Designing a helical minibinder against RecR

How can a binder cover exposed hydrocarbon while also accommodating the polar groups around it? This site on RecR, a recombination protein from Mycoplasmatota, poses that problem: aromatic and aliphatic side chains lie among lysines, glutamines and loops with exposed backbone. All structures and effects on binding described here are computed, not measured.

Target sequence: MKNTNEELELLLKAIPGISKRQAQKIISYFLENDVSRLENIYQLMKQLKDKLKKCQNCNLYSDAEICSICLDKSRQQKLMIVLSQEDLKKFEALEIYSGKYFILEELYDLKKPSEKFDRNLEKLLPMAKNVSEIVIALSATVEGQFTTQFIKKILKDKINFDNAYQLSMGIPLGVQVEYVDPVTLKQSLINKTKI

Starting binder: MSRSSRRRRRRRRAAERARRLKILEELYALFQENNRRQLRELQEELDRLGDDDDGEATKRRIRQQIRNYRQQARAVKKTVKELRKEFAQ

Predicted structure:
């Protein structure tokens, strides 16, 4: 029979980046504090989930149905496909990209078909029709590269789009975009290559 | 569950594996085409560069990029071999 501590550990470990040790520290923290602190966190999280929705265009969490980046008419007619909101924020912080974004949310997995991936592709196509250039800024991992080729194929097959790029190969295999230092990331975007 | 229902389910699963294998081979072919083209373009650039200090620094970057593309090709090939086995069963 599984006890409450073990069930909490499993739920916390389901969060990406949370180890067993970290889960145990979280549990200890809440055991040592008044339950009102946990209740306050829950209410604030619930309010946040009620307030924020995914942008109908690009999947960025926003308090409006279409995010401020997608509505920004001063942005160039370019699209960058990124995996996550964290990646989007890293590229924005570089201050050298002035196009729009699309957050893909997950990579293509040949072993496990995903309706979420298919829905995101359907959302991508209308945005892709409205731009002159697309940078596919996914990781250099095997999954990232298969996804890149799959998106390139879909863009060609569905909307006859040929002007796609990927980040330059200046760093070793396996490094995820979110962990790349700003100087290296900036150079990979400046030196992007056509795919 | 009847014999005809089990037969239909088996056919559906076999068709799904065949579809995944077809997609895998298409994506691998696209990857190989891009990888070969990038390597060719980098080698041509390497061949054009001079021996002065600016040319030598650029040559080192291009050689590293060539190594990265070759390493990636080996990793993808290994993954494709594993997936071929999985989708063939």
């Amino acid at each position: 029979m599984k006890n409450t501590n073990e069930e909490l550990e499993l739920l916390l470990k389901a969060i990406p980046g949370i180890s067993k040790r970290q889960a145990q520290k979280i549990i200890s923290y809440f055991l040592e504090n008044d339950v009102s602190r946990l209740e306050n966190i829950y209410q604030l999280m619930k309010q946040l989930k009620d307030k924020l929705k995914k942008c109908q265009n690009c999947n960025l969490y926003s308090d409006a149905e279409i995010c401020s980046i997608c509505l920004d008419k001063s942005r160039q007619q370019k699209l960058m496909i990124v995996l996550s909101q964290e990646d989007l924020k890293k590229f924005e912080a570089l201050e050298i990209y002035s196009g729009k974004y699309f957050i893909l949310e997950e990579l293509y997995d040949l072993k496990k078909p995903s309706e979420k991936f298919d829905r995101n592709l359907e959302k991508l196509l209308p945005m892709a029709k409205n731009v002159s250039e697309i940078v596919i800024a996914l990781s250099a991992t095997v999954e990232g590269q298969f996804t890149t080729q799959f998106i390139k194929k879909i863009l060609k097959d569905k909307i006859n789009f040929d002007n796609a790029y990927q980040l330059s190969m200046g760093i070793p295999l396996g490094v995820q975009v979110e962990y790349v230092d700003p100087v290296t990331l900036k150079q990979s975007l400046i030196n992007k290559t056509k795919i | 569950m009847s014999r005809s229902s089990r037969r239909r389910r088996r056919r559906r699963r076999a068709a799904e594996r065949a579809r995944r294998l077809k997609i895998l081979e298409e994506l691998y072919a696209l990857f190989q085409e891009n990888n070969r083209r990038q390597l060719r373009e980098l080698q041509e650039e390497l061949d054009r560069l001079g021996d002065d200090d600016d040319g030598e620094a650029t040559k080192r970057r291009i050689r590293q990029q060539i190594r990265n593309y070759r390493q990636q090709a080996r990793a993808v090939k290994k993954t494709v071999k594993e997936l071929r086995k999985e989708f063939a069963q």

The binder has 89 residues, so every residue numbered above 100 belongs to the target. Its first helix meets the target around L110, F146 and K153, and its second runs past M169 and V142 toward K111. Each trial alters the reference, the best design so far, which is initially the starting binder.

Trial 1. Problem: Following L24F/L27W/L30S in the first helix, how does predicted binding compare with the reference? Solution: It is far worse. F24 keeps the leucine's partners, but W27 loses Y108 and F150 despite gaining a backbone hydrogen bond to Q145. S30 gives up Q149 and K153, and binder I23 leaves Y108 and L110. Lost hydrophobic cover is a plausible cause.

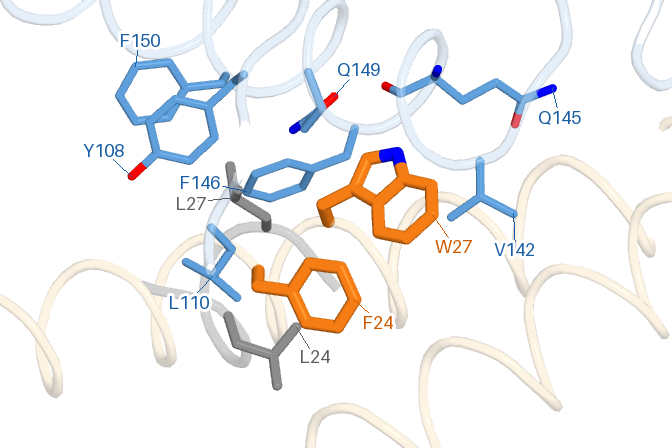
L27W and L24F near Y108, L110 and F146, with old side chains gray, new ones orange and target residues blue. These views use one predicted model apiece and draw its polar contacts as dashes; some don't hold up in repeat predictions, and the text doesn't count them.

Trial 2. Problem: With N68H/Y69H/A75K in the second helix, is the binder predicted to become less sticky? Solution: No, about equally sticky. Both histidines still rest against M169, and H68 keeps the backbone hydrogen bond there while adding G170. Position 75 only grazes the target with either side chain.

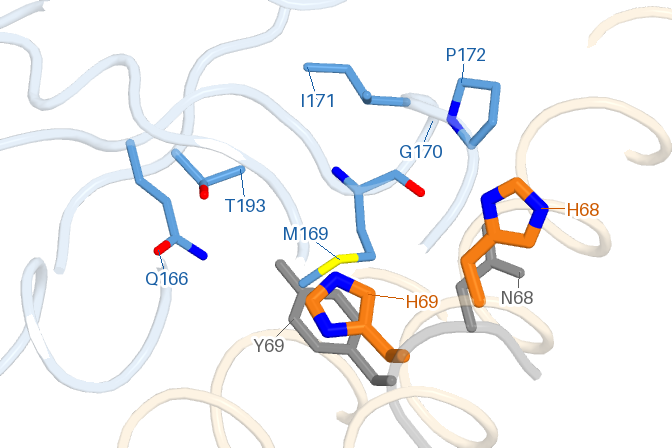
N68H and Y69H beside target M169 and G170.

Trial 3. Problem: Does L24F/Y69A/T79M leave predicted binding intact? Solution: Yes, essentially untouched. F24 keeps F146 but loses L110, A69 nearly lets go of M169, and M79 takes over the threonine's contact with V142. New backbone hydrogen bonds from binder R20 to D109 and K112 may offset the losses.

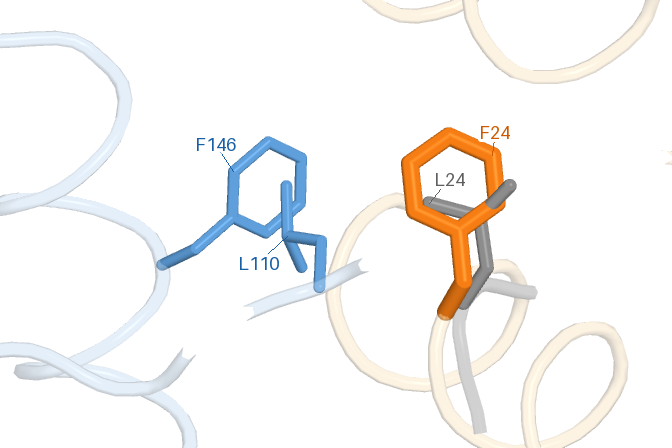
L24F beside target L110 and F146.

Trial 4. Problem: Is R20L/N68Q/F87R likely to strengthen binding? Solution: No, it is predicted to weaken it greatly, and the binder cannot be placed reliably. In the reference, R20 and N68 hydrogen-bond to the backbones of K111 and M169, while F87 covers L110 and K111. An arginine near K111 could be repelled, but no single cause is isolated.

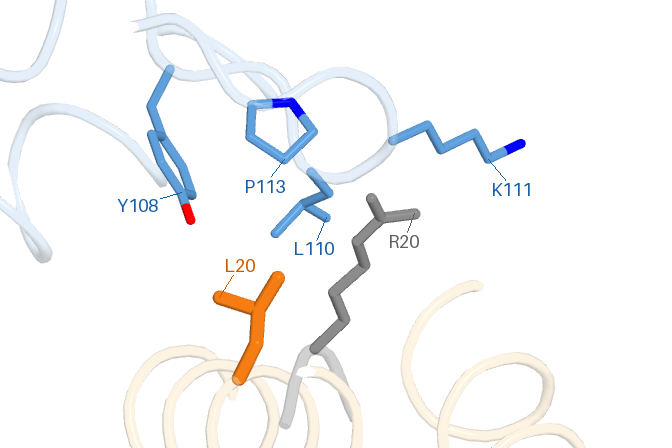
R20L near target L110, K111 and P113.

Trial 5. Problem: Does R20N/L30M/K77P reduce the binder's predicted hold? Solution: Yes, sharply, and no dependable binding arrangement emerges. K77 makes no lasting target contact, but proline lacks the backbone NH that a helix needs, so distortion of the second helix is a reasonable suspicion.

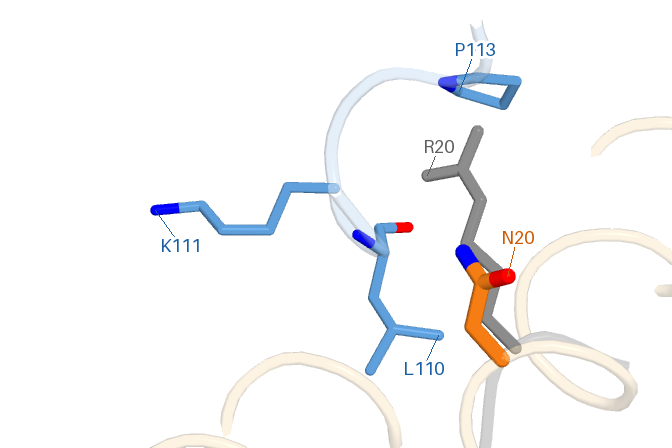
R20N, overlaid on the reference pose, near target K111 and P113.

Trial 6. Problem: True or false: R20A/F31Q/N68E and the reference are predicted to bind about equally. Solution: False; the variant fares far worse, and its placement is uncertain. The changes remove the arginine that bonds to K111, the ring against Q145 and the amide that bonds to M169. Their separate costs are unknown.

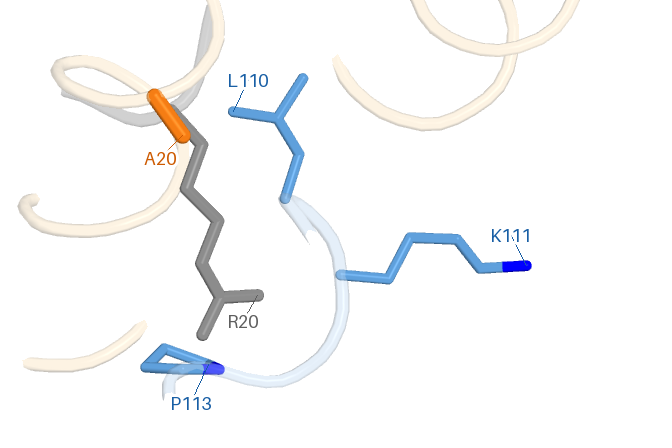
R20A, overlaid on the reference pose, near target L110 and K111.

Trial 7. Problem: Following E16R/I23V/Q72E, how does predicted binding compare with the reference? Solution: It is comparable. Position 16 is peripheral, and V23 still reaches Y108 and L110. E72 trades the backbone hydrogen bond to A140 for a bond to Q145 and leaves M169, apparently a fair exchange.

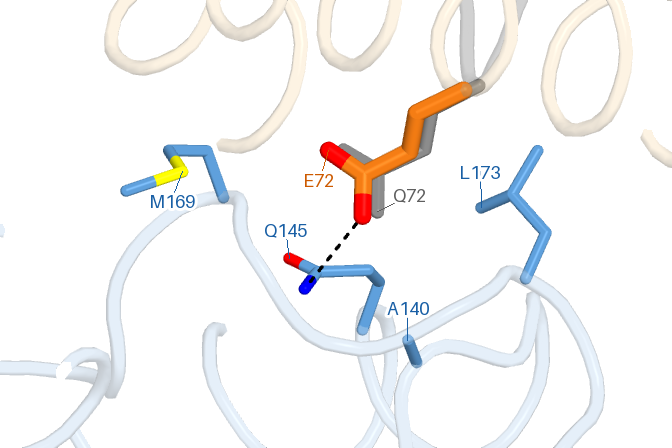
Q72E among target A140, Q145 and M169.

Trial 8. Problem: With L30Y/A75G/F87Y, is the binder predicted to become less sticky? Solution: Yes, less sticky. Y30 retains Q149 and K153, but Y87 replaces packing against L110 and K111 with a hydrogen bond to the L110 backbone. Binder I23 also loses L110, although L83 gains it. That bond may be a poor substitute for packing, and G75 may loosen the second helix.

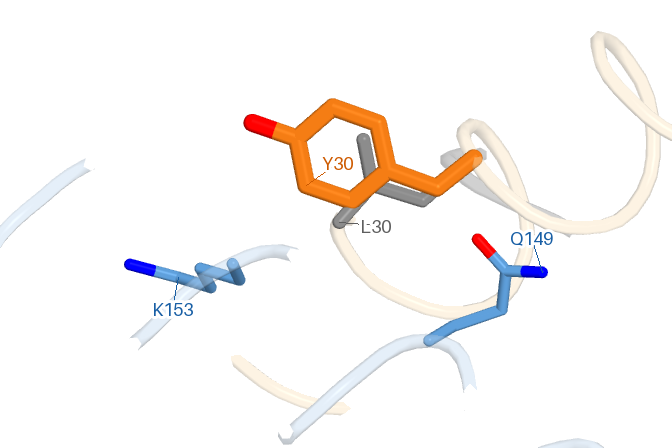
L30Y beside target Q149 and K153.

Trial 9. Problem: Does L24F/L30W/F31Y leave predicted binding intact? Solution: No, it impairs it. W30 contacts K152 instead of Q149 and K153, while Y31 stays against Q145. Binder positions 23, 24 and 87 all lose L110, suggesting that the added bulk disturbs the fit around this leucine.

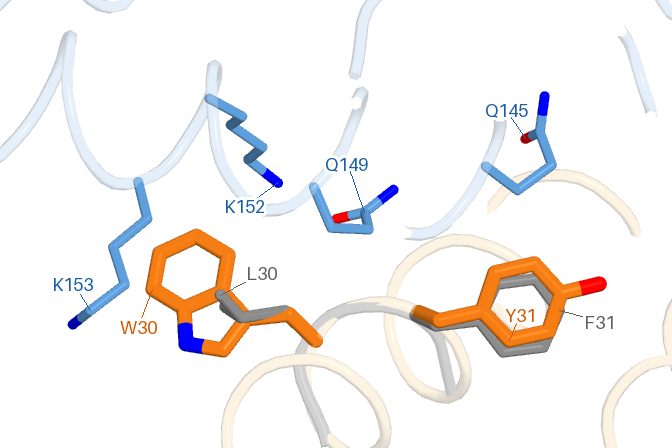
L30W and F31Y near target Q145, Q149, K152 and K153.

Trial 10. Problem: Is L24Y/Q38D/F87L likely to strengthen binding? Solution: No, it is predicted to weaken it. Y24 preserves contact with L110 and F146, but L87 falls away from L110 and K111, and D38 loses the backbone hydrogen bond to K194. Both shorter side chains may lack the necessary reach.

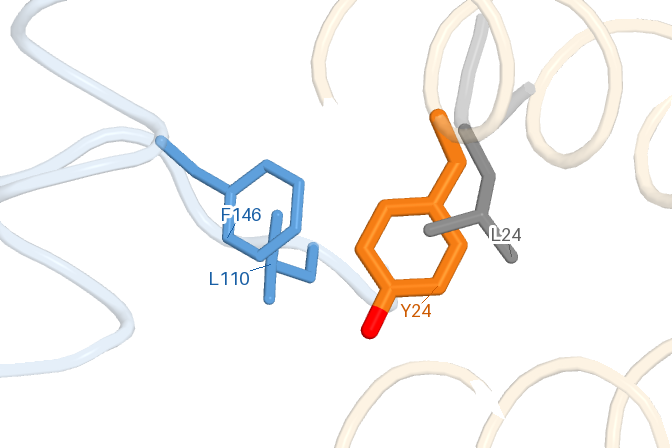
L24Y beside target L110 and F146.

Trial 11. Problem: Does R20D/N68D/Q72E reduce the binder's predicted hold? Solution: Yes, greatly. D20 and D68 lose the backbone hydrogen bonds to K111 and M169, while E72 again bonds to Q145. Since trial 7 tolerates Q72E, suspicion falls on the aspartates, whose carboxylates cannot donate hydrogen bonds to backbone carbonyls.

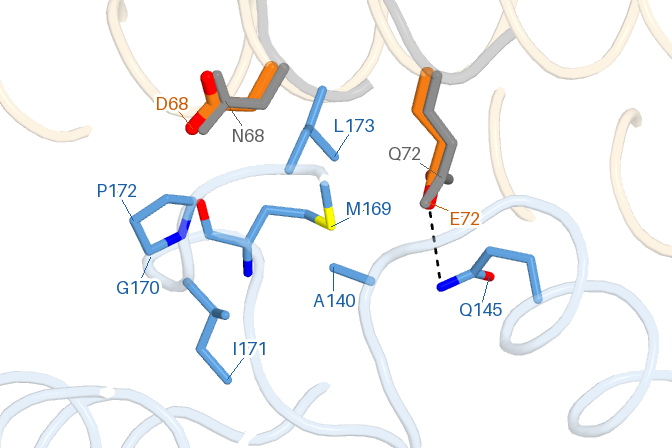
Q72E and N68D near target A140, Q145 and M169.

Trial 12. Problem: True or false: Y28N/L30M/A73G and the reference are predicted to bind about equally. Solution: False; the variant binds better in the model and becomes the reference. M30 adds K152 to Q149 and K153, and flexible methionine plausibly suits the hydrocarbon stems of these lysines. Binder N68 gains L173, though R20 loses its bond to K111. Positions 28 and 73 make little or no contact but could act indirectly. L30M also appears in trial 5, so its companions there probably explain that loss.

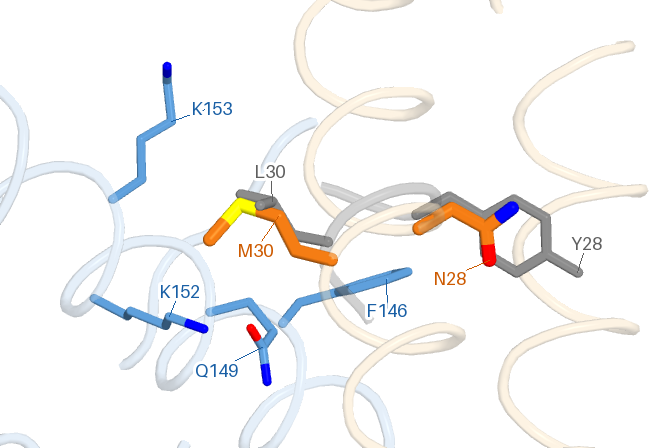
L30M and Y28N near target F146, Q149, K152 and K153.

Trial 13. Problem: Following I23M/Q65E/Q72M, how does predicted binding compare with the reference? Solution: It is better, and these changes join those of trial 12 in the reference. M23 extends beyond Y108 and L110 to F150 and K153. Position 65, previously marginal, now hydrogen-bonds to S168 and lies against M169. M72 gives up the bond to A140 but packs across A140, T141, V142 and Q145, and binder R20 regains its bond to K111. Broader packing probably helps, though the three changes are not separated.

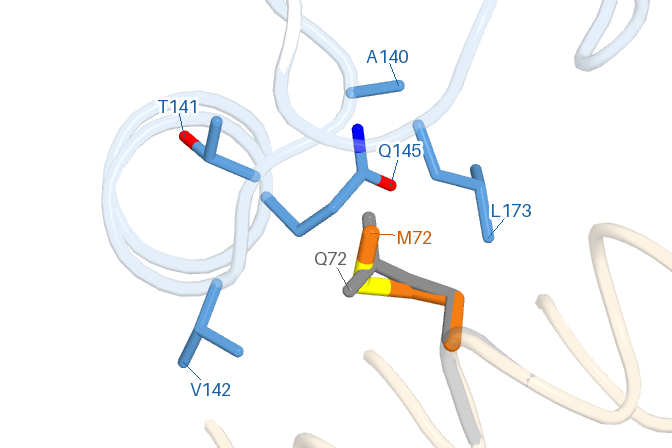
Q72M against target A140, T141, V142 and Q145.

Trial 14. Problem: With R20K/R37H/Q71K, is the binder predicted to become less sticky? Solution: No, about equally sticky. K20, also a hydrogen-bond donor, keeps the bond to the K111 backbone, and K71 touches L173 as the glutamine does. H37 loses the backbone bond to K194 without evident cost.

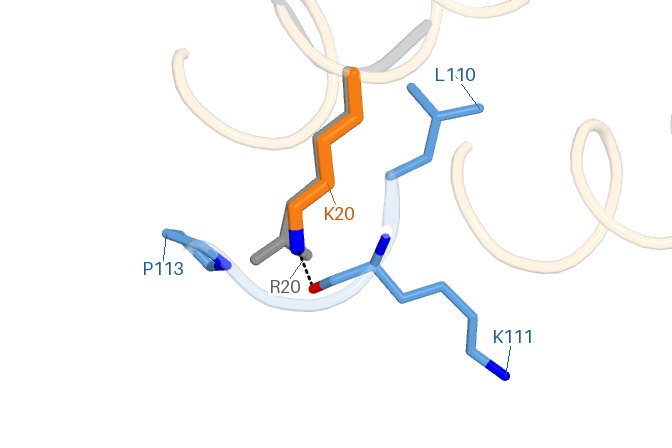
R20K near target L110, K111 and P113.

Trial 15. Problem: Does R20N/R37Q/Q38N leave predicted binding intact? Solution: Yes, essentially untouched. N20 bonds to the backbone of L110 instead of K111, so arginine is not required in this reference. Q37 and N38 both lose their bonds to K194, suggesting that this end of the first helix contributes little.

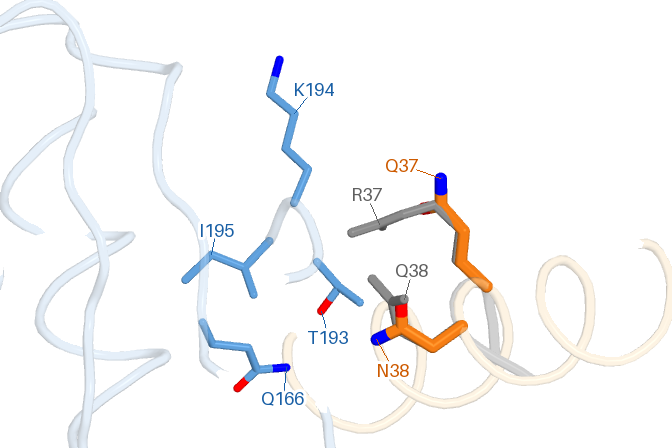
Q38N and R37Q near target T193, K194 and I195.

Trial 16. Problem: Is L27I/Q38I/Y69W likely to strengthen binding? Solution: No, it is predicted to be neutral. I27 loses L110 and Q149 but keeps Y108, F146 and F150, which may be the partners that matter most. I38 retains T193 without the bond to K194, and W69 adds Q166 to its contact with M169.

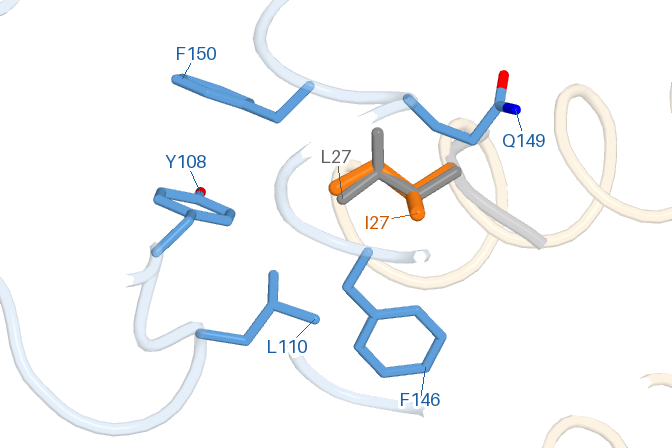
L27I among target Y108, F146 and F150.

Trial 17. Problem: Does R20Q/Q64R/N68G reduce the binder's predicted hold? Solution: No, the hold is much the same. Q20 bonds to the backbones of L110 and K111, and R64 merely brushes M169 and G170. G68 gives up the bond to M169 and its packing, so these seem dispensable here. New contacts from binder Y69 to T193 and M72 to L173 may compensate.

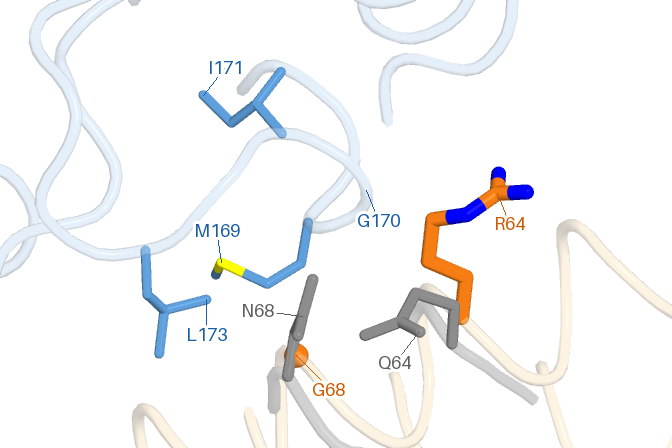
N68G and Q64R near target M169, G170 and L173.

Trial 18. Problem: True or false: N34W/Q38E/N68F and the reference are predicted to bind about equally. Solution: False; the variant fares far worse, and the binder shifts on the target. W34 touches Q149 instead of I195, E38 loses T193 and K194, and F68 spreads onto A140, T141 and Q145 while losing its bond to M169. Binder M23 leaves Y108 and L110, and R20 loses K111. The large rings may gain local contacts by displacing the rest of the interface.

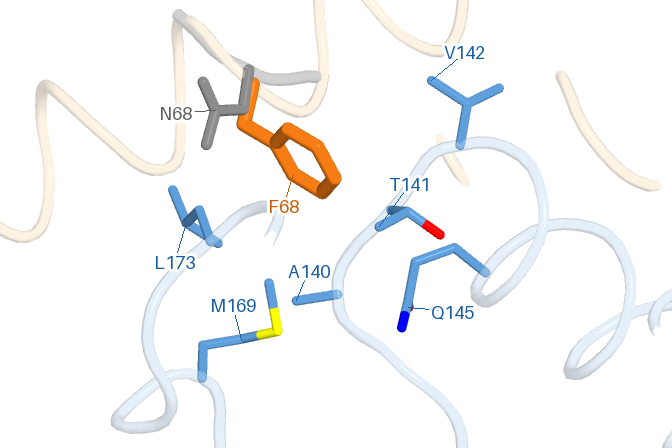
N68F near target A140, Q145, M169 and L173, with the reference binder overlaid on the new pose.

The best design is that of trial 13, carrying I23M/Y28N/L30M/Q65E/Q72M/A73G. Its interface is modelled with confidence, and it is predicted to bind far better than the starting binder.

Final binder: MSRSSRRRRRRRRAAERARRLKMLEELNAMFQENNRRQLRELQEELDRLGDDDDGEATKRRIRQEIRNYRQMGRAVKKTVKELRKEFAQ

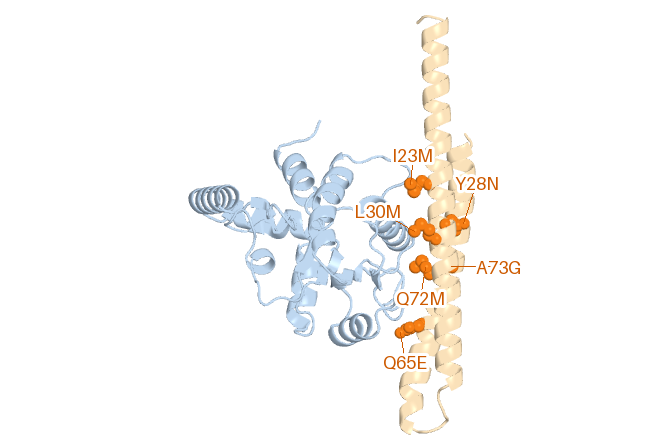
The final complex, with the target pale blue, the binder pale orange and side chains that differ from the start as orange spheres.

What does this target want? The predictions favor aliphatic side chains at binder positions 23, 24 and 27 over Y108, L110, F146 and F150, supported by V76 and V80 near F146 and by phenylalanine at 87 against L110 and K111. They favor flexible methionines at 23, 30 and 72, and glutamate at 65 beside S168, although each gain comes from a group of changes. Position 20 appears to suit a hydrogen-bond donor that reaches the backbone around L110 and K111. Position 68 accepts asparagine, histidine or glycine, while 37 and 69 tolerate varied side chains.

The predictions argue against large rings at 27, 30 and 34, phenylalanine at 68, acids at 20, 38 and 68, replacing F87, and proline within a helix. Each warning rests on combined changes, so the broader lesson is the safer one: favor added packing that leaves the existing hydrophobic contacts in place.